# Fitting a minibinder to a tetratricopeptide repeat protein

How can a small helical protein grip a surface that mixes charge with oily patches? The target, a tetratricopeptide repeat protein from Desulfovibrio, presents acidic and basic side chains, aromatic rings and proline-containing loops. A binder covering them must replace the water around polar groups while fitting closely against the nonpolar ones.

Target sequence: MASDGDDGRPAVAPGPSASRLPPELAARLEALEAAVRTTPDSAGDWAELGNLLFDAGRVRESIHAYERSLALAPGNADVLTDLGIMYREDKAPQKAVECFRKALAADPRHENALFNVGVVLYTDLGRRDEAVAAWRRLLGVNPHARAPDGRAVAEMVRRLEEPLRRQ

Starting binder, 87 residues: MSRALRRIRRELEEFRKELEHETLSPSDREFKREFDRYFDRFERDPGGFDLDEFSDSLSQYKLGERLWQRFNRFVRKIRRLFERLKR

Predicted complex (target, then binder):
């Protein structure tokens, strides 16, 4: 009757990125996973779990954790922004734009949301004029805003608005 | 050091630790070295720390997209702490 103790439990294979986590990150992740199992009504714990899963590259799990956080605290612009980034990574650019727009409804000056909605609109959706509008709003909040490659957003906008002009 | 400045220091230190435990590209290592210089400046003179200079200087480095998103999340948190300190 007694089997070797593995009655119906699926084999757990770690994701490739999970097997390479720094020990401190892995320990924090395990602690937060246990915390949300025990006390699932902390929007903050779900958001932090989402962040650690984001950093670990566990995209769909990160999305789930952020969604749980937003169910508890719907207007958190930082979590909405990070969820939008994860939807983009998960090949769902329309959902990403929706998240960024909700983030901007909650915080119209949110720089990351403005930058990232512009990226998705321009790069993934081919909606150039809307992307430039988002980045112009970003420049109104922070004239010194920069892209990940160090380019000034002001330079990016100027070049996109003047493709055939000499200035 | 004031309570607000200790919170800012803790956030800087936590981000620094996150960088220490990552495999960094050459560009990301340049970013980390500059971050460490600003952390050392904060340690010596917390009241003289210029957040705009910090953010502008570090934003000039080419970063992997994930690290860039994390840095911007971090800067936003720090800026809120500095704004509360000045109010």
């Amino acid at each position: 009757m007694a089997s070797d103790g593995d009655d119906g439990r699926p084999a757990v294979a770690p994701g490739p990125s999970a097997s390479r986590l720094p020990p401190e990150l892995a320990a924090r992740l395990e602690a937060l996973e246990a915390a949300v199992r025990t006390t699932p009504d902390s929007a903050g714990d779900w958001a932090e779990l989402g962040n650690l899963l984001f950093d670990a590259g566990r995209v769909r799990e990160s999305i789930h954790a952020y969604e749980r956080s937003l169910a508890l605290a719907p207007g958190n612009a930082d979590v909405l922004t990070d969820l939008g980034i994860m939807y983009r990574e998960d090949k769902a650019p329309q959902k990403a734009v929706e998240c960024f727009r909700k983030a901007l409804a909650a915080d119209p000056r949110h720089e990351n949301a403005l930058f990232n909605v512009g990226v998705v609109l321009y790069t993934d959706l081919g909606r150039r004029d809307e992307a430039v509008a988002a980045w112009r709003r970003l420049l109104g909040v922070n004239p010194h805003a920069r892209a990940p490659d160090g380019r000034a957003v002001a330079e990016m906008v100027r070049r996109l608005e003047e493709p055939l002009r000499r200035q | 050091m004031s309570r607000a400045l200790r919170r800012i220091r803790r956030e800087l230190e936590e981000f620094r630790k996150e960088l220490e435990h990552e495999t960094l590209s050459p560009s990301d290592r340049e970013f980390k070295r500059e971050f460490d210089r600003y952390f050392d400046r904060f340690e010596r003179d917390p009241g003289g720390f210029d957040l705009d200079e910090f953010s502008d200087s570090l934003s000039q480095y080419k970063l992997g997209e994930r690290l860039w998103q994390r840095f911007n999340r971090f800067v936003r948190k720090i800026r809120r702490l500095f704004e509360r300190l000045k109010r």

Nothing here is measured in a laboratory: all structures are predicted, and each effect is judged from the computed interface. Every mutant is made from, and compared with, the best design so far, called the incumbent.

## Helix 4 and its flanking contacts

What does E18I/Q69R do to the starting design? It ranks far worse, and no reliable complex is predicted. In the incumbent, binder E18 on helix 1 forms a salt bridge with target R28, though it also lies near acidic target D55. Binder Q69 on helix 4 rests against target F54 and I85 and hydrogen-bonds to target N116. Isoleucine cannot pair with a charge and arginine may crowd the glutamine's site, but their effects cannot be separated.

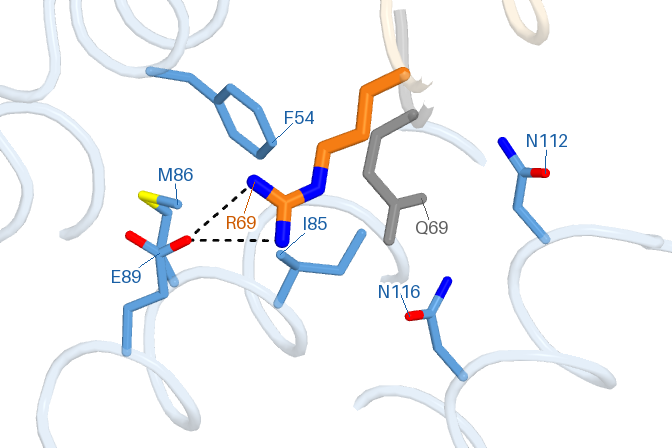
Q69R near target F54, I85 and N116, with the old side chain in gray, the new one in orange and target residues in blue. Dashes in these pictures mark polar contacts in a single prediction; the text goes by what most predictions agree on, which may be fewer bonds.

How does R66Q, on helix 4, fare? This replacement is predicted to impair binding severely. Binder R66 lies against target F54 and D55 and hydrogen-bonds to the backbone of F54. Glutamine can also donate hydrogen bonds, but it is shorter and uncharged, and may be unable to reproduce that fit. The mutant's placement is too uncertain to check this.

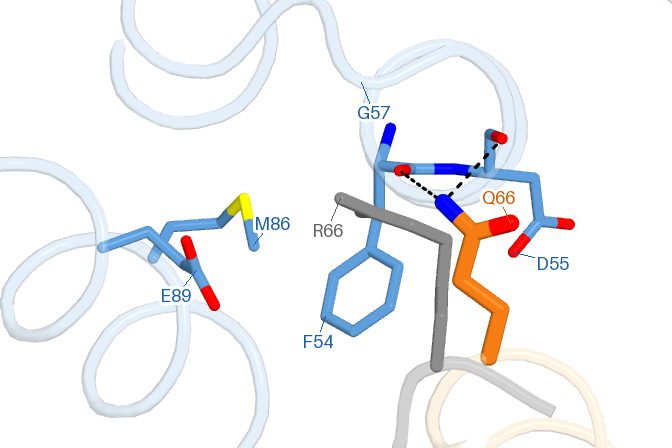
R66Q with target F54, D55 and E89.

What follows from Y61R/R76E? The mutant ranks lower, without a dependable docking arrangement. Binder Y61, in the loop before helix 4, only grazes target P148 and G150. Binder R76, on helix 4, lies against target H110 and forms salt bridges with target D78 and D107. Putting a negative charge beside those aspartates is the likelier cause, although it is not tested alone.

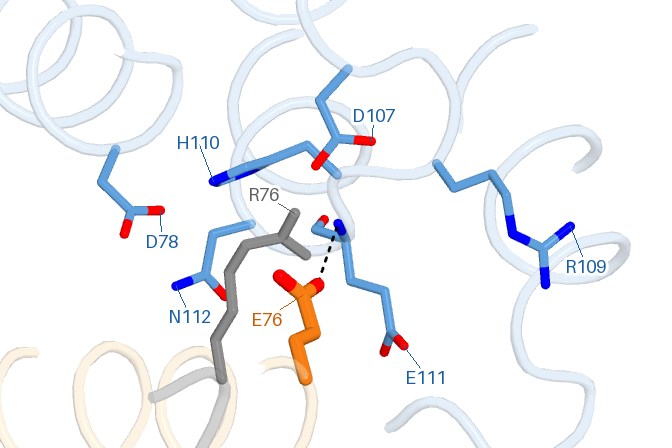
R76E with target D78, D107 and H110.

Where does E18D/Y61I/Q69N/N72T rank? Far lower than the incumbent, and the model cannot place it with confidence. Shortening binder E18 and Q69 preserves their functional groups but could pull them away from target R28 and N116, respectively. Binder Y61 and N72 have only marginal contacts, the latter with target N112. Lost reach is thus a plausible explanation, though any of the replacements could contribute.

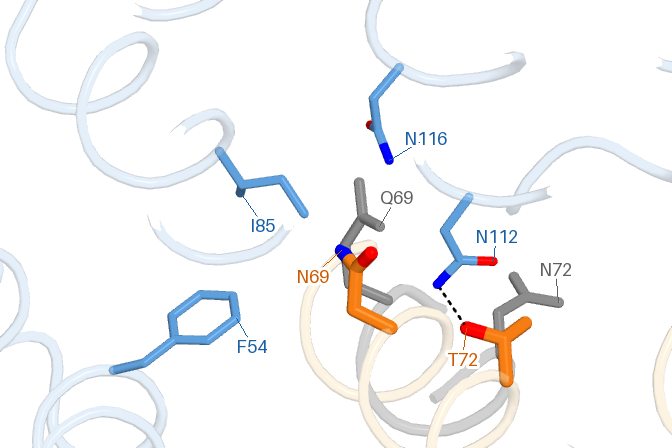
Q69N/N72T with target F54, I85, N112 and N116.

## The edges of the binding face

What is the effect of H21Y/Q60E? It is predicted to improve binding, and the mutant becomes the incumbent. On helix 1, binder H21 touches target P22 and E24, whereas tyrosine keeps only the proline contact. On helix 3, binder E60 rests against target R146 as glutamine did, and adds a salt bridge to it. That charge pairing is an attractive explanation, but the tyrosine may share the credit.

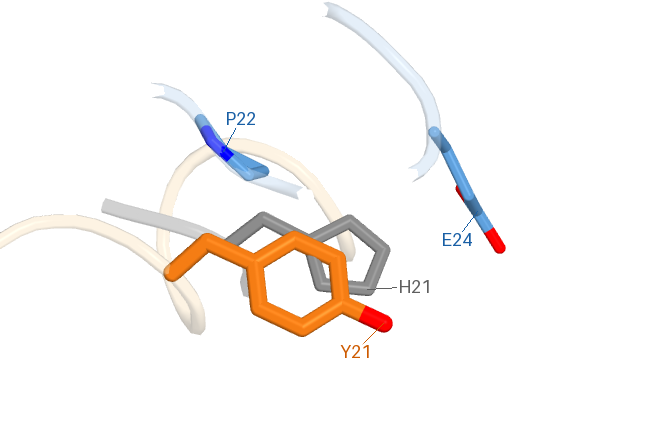
H21Y with target P22 and E24.

How does L63F, in the loop before helix 4, compare? It ranks much worse and yields no trustworthy complex. Binder L63 makes a backbone-to-backbone hydrogen bond with target P148. Phenylalanine has the same backbone atoms, so this contact does not directly explain the loss. Perhaps the larger side chain shifts the loop that positions them.

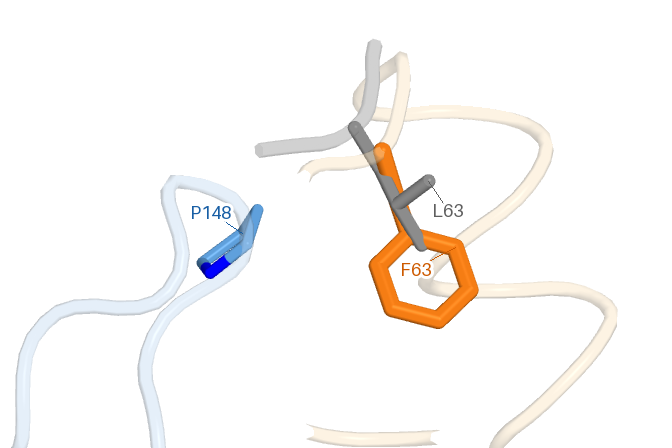
L63F with target P148.

What happens when Y21F removes a hydroxyl from helix 1? The replacement is predicted to be strongly deleterious, leaving the binder's position uncertain. Binder Y21 lies against target P22, which phenylalanine should also be able to do. Histidine and tyrosine both offer a polar group, which may suit this edge of the site. No hydrogen bond from the tyrosine is evident, however, so the contacts leave the result unexplained.

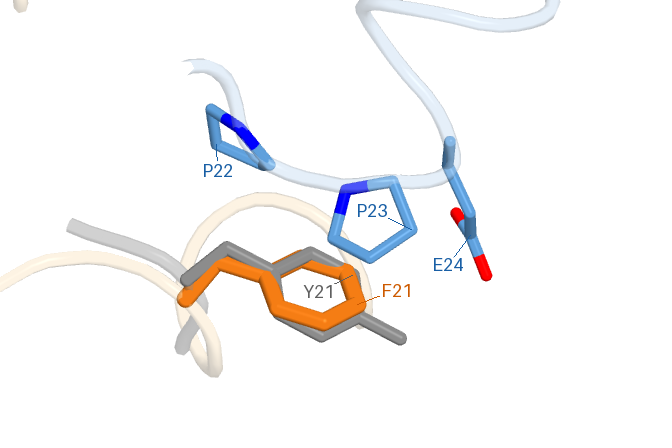
Y21F with target P22, P23 and E24.

## The loop and the start of helix 4

What does R66H do? It is predicted to boost binding and is carried forward. In the incumbent, binder R66 hydrogen-bonds to the backbone of target F54, touches target D55 and forms a salt bridge with target E89. Histidine gives up the bridge, sits against both F54 and D55, and bonds to the backbone of D55 instead. Since glutamine fared poorly in the starting design, a compact ring may offer a fit that a flexible amide cannot.

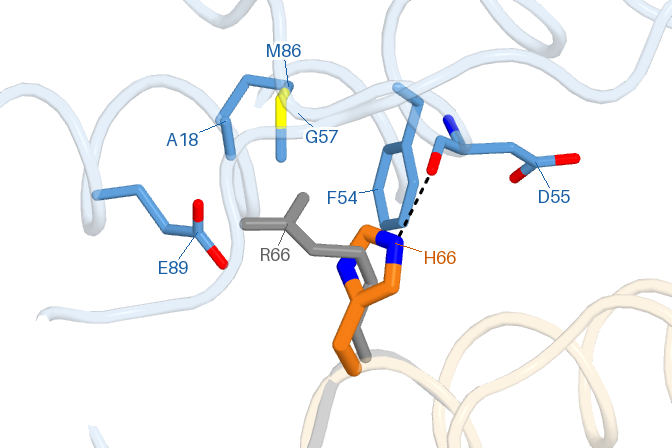
R66H with target F54, D55 and E89.

How does Y61I fare by itself? It ranks higher and joins the incumbent. Binder Y61 skims target P148 and G150, and isoleucine skims only P148, so direct contact hardly explains the gain. The salt bridge from binder E60 to target R146, which comes and goes between models, is regained, suggesting that the loop may position its neighbor better. An earlier mutant containing Y61I ranked far lower, showing how a group result can hide a useful replacement.

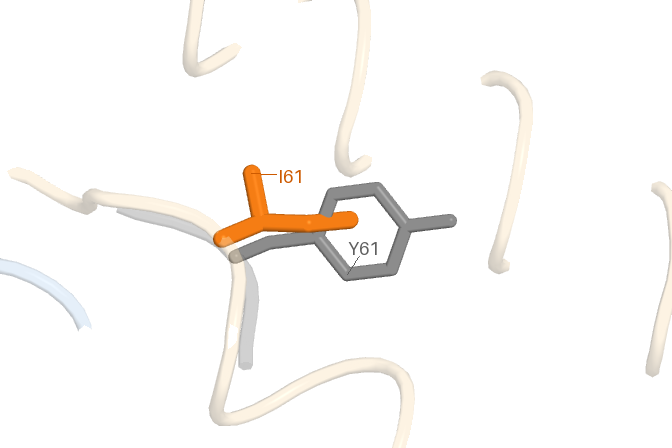
Y61I, with no target residue close enough to be drawn.

## Helix 1 and the aromatic contact on helix 4

What comes of K17L on helix 1? It is predicted to diminish binding sharply, and no convincing complex emerges. Binder K17 forms a salt bridge with target E24. Leucine retains some of lysine's hydrocarbon character but has no charge, so the loss probably reflects leaving that glutamate without its partner.

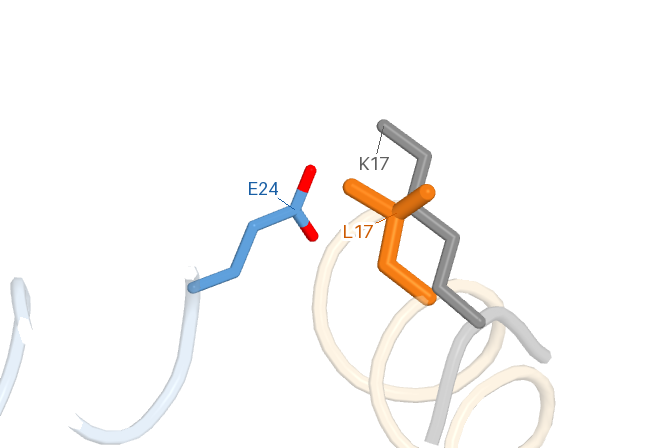
K17L with target E24.

And what about K17L/W68F? This mutant also ranks far worse. Binder L17 hardly reaches target E24, and the salt bridge is gone. On helix 4, binder F68 covers target F115, A147 and P148 just as tryptophan does, while binder N72 gains a hydrogen bond to target N112. Because K17L alone incurs a large penalty, the result says little about W68F beyond its failure to compensate.

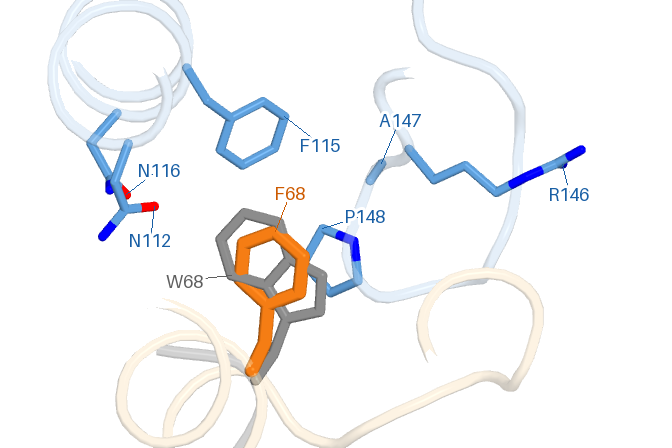
W68F with target F115, A147 and P148.

## Helix 3 and the far end of helix 4

How does D56N/S59L/R76T/R80N compare with the incumbent? It ranks worse. On helix 3, binder position 56 still brushes target H144, and position 59 still meets target R146. The contacts change more on helix 4, where binder R76 had salt bridges to target D78 and D107 and a hydrogen bond to target H110, and binder R80 also paired with D78. Threonine and asparagine scarcely reach D78, and binder R73 loses its bridge to target D82. Withdrawing positive charge from this acidic patch is the likely cost.

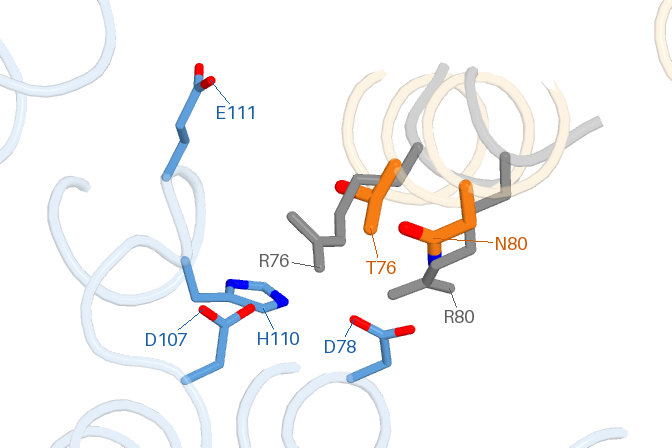
R76T/R80N with target D78, D107 and H110.

What does D56N do alone? It is predicted to be neutral, and the incumbent stays. Either side chain makes only a glancing contact with target H144, so the charge seems to matter little. This points to the other replacements as the source of the preceding loss, without distinguishing among them.

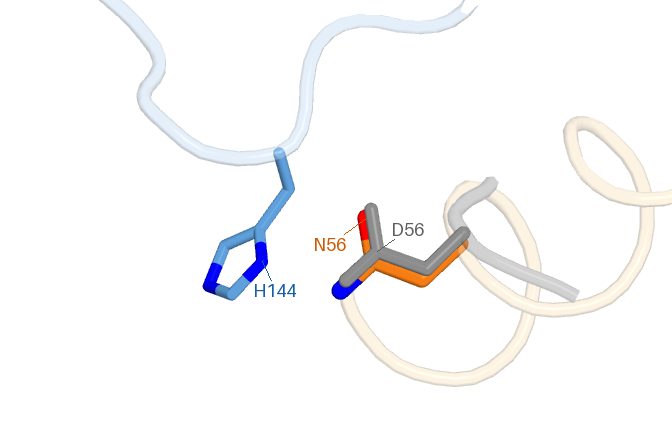
D56N with target H144.

What is the outcome of S59N/W68F/N72Q/R76S? The combination is predicted to impair binding greatly and gives no reliable placement. It alters binder S59 beside target R146, binder W68 over the nonpolar patch at target F115, and binder N72 near target N112. It also removes binder R76 from the acidic patch. Every mutant so far lacking that arginine ranks lower, which is suggestive, but each has other replacements too.

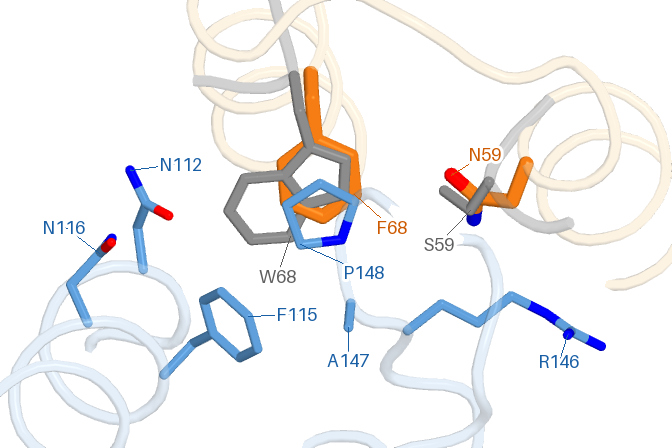
W68F/S59N with target F115, R146, A147 and P148.

## Packing along helices 1 and 4

How does E18Y/E22Q/G64D/W68F fare? It is predicted to be beneficial and becomes the incumbent. By now binder E18 no longer pairs with target R28 but remains near the like charge of target D55. Tyrosine removes that repulsion, lies against target L21 and D55, and hydrogen-bonds to the backbone of D55. In the binder's loops, Q22 just grazes target R20, and D64, like the glycine before it, has no stable target contact. Binder F68 retains tryptophan's partners.

Helix 1 also gains packing, with binder E14 against target L25, binder K17 against target P22, and binder Y21 against target L21. Meanwhile binder H66 lets go of target D55, and binder Q69 of target F54. A better-seated helix 1 is a reasonable inference, but no replacement is isolated.

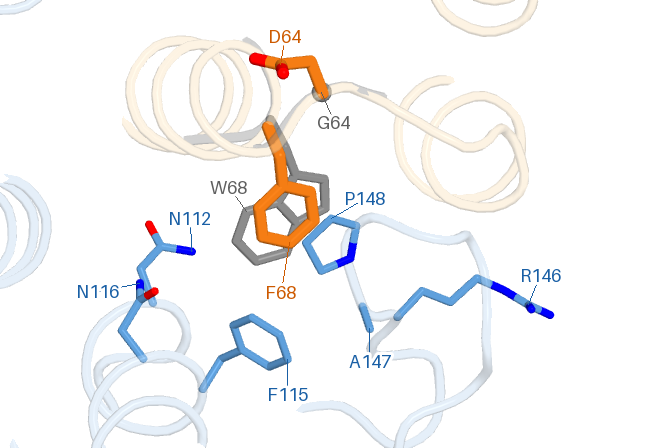
W68F/G64D with target F115, A147 and P148.

What does E60D/Q69F/N72S/R76K do? It ranks much lower. Binder D60 keeps the salt bridge to target R146 but loses the packing. Binder F69 touches target I85, N112, F115 and N116, yet gives up glutamine's hydrogen bond to N116, and binder F68 loses contact with F115. Binder S72 makes only faint contact with target N112. Binder K76 keeps the bridge to target D78 but lacks arginine's links to target D82, H110 and N112. A new hydrogen bond from binder H66 to target E89 does not compensate. Preserving charge and adding bulk appear to be poor substitutes for the original fit, though the blame cannot be divided.

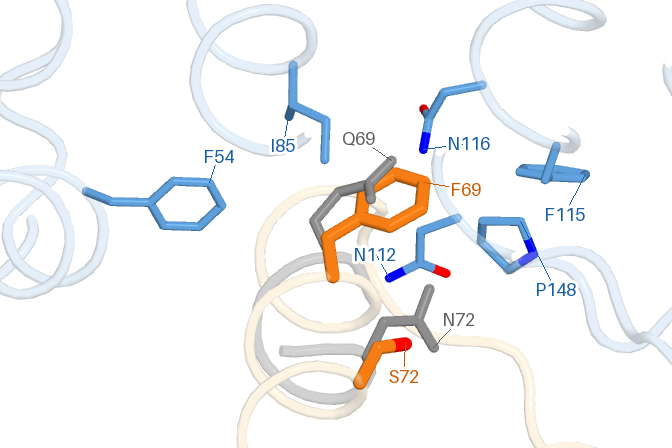
Q69F/N72S with target I85, N112, F115 and N116.

## What this target wants from a binder

The best design carries E18Y/H21Y/E22Q/Q60E/Y61I/G64D/R66H/W68F. It ranks far better than the start, and its interface is predicted with confidence.

Final binder: MSRALRRIRRELEEFRKYLEYQTLSPSDREFKREFDRYFDRFERDPGGFDLDEFSDSLSEIKLDEHLFQRFNRFVRKIRRLFERLKR

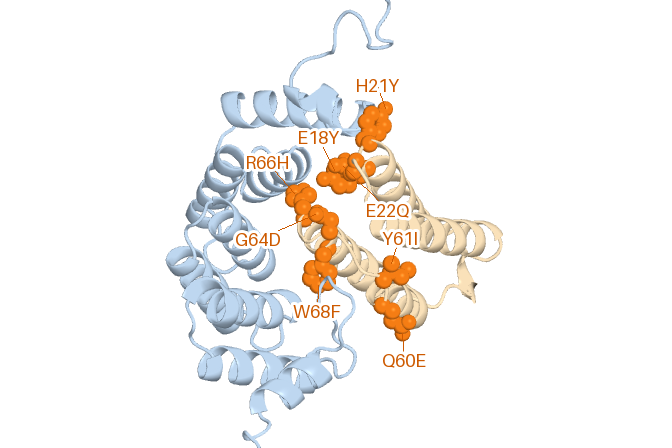
The final complex, with the target in pale blue, the binder in pale orange and side chains that differ from the start as orange spheres.

Along binder helix 4, the predictions favor arginines facing the target's acidic residues: R70 and R73 at target D55, R76 at target D78 and D82, and R80 at D78. They also favor histidine at 66 against target F54, an aromatic ring at 68 over target F115, A147 and P148, and glutamine at 69 reaching target N116.

On helix 1, the favored design has lysine at 17 for target E24 and tyrosines at 18 and 21 against the target's L21–P23 stretch. Its acidic E14, E60 and E65 meet target R28, R146 and R88, respectively. In the loop, the predictions favor isoleucine at 61 and leucine at 63, whose backbone bonds to target P148.

The clearest replacements to avoid are K17L, Y21F, L63F and R66Q, each predicted to be strongly deleterious alone. Replacing binder Q69 or R76 is also disfavored, although that evidence comes only from combined mutants.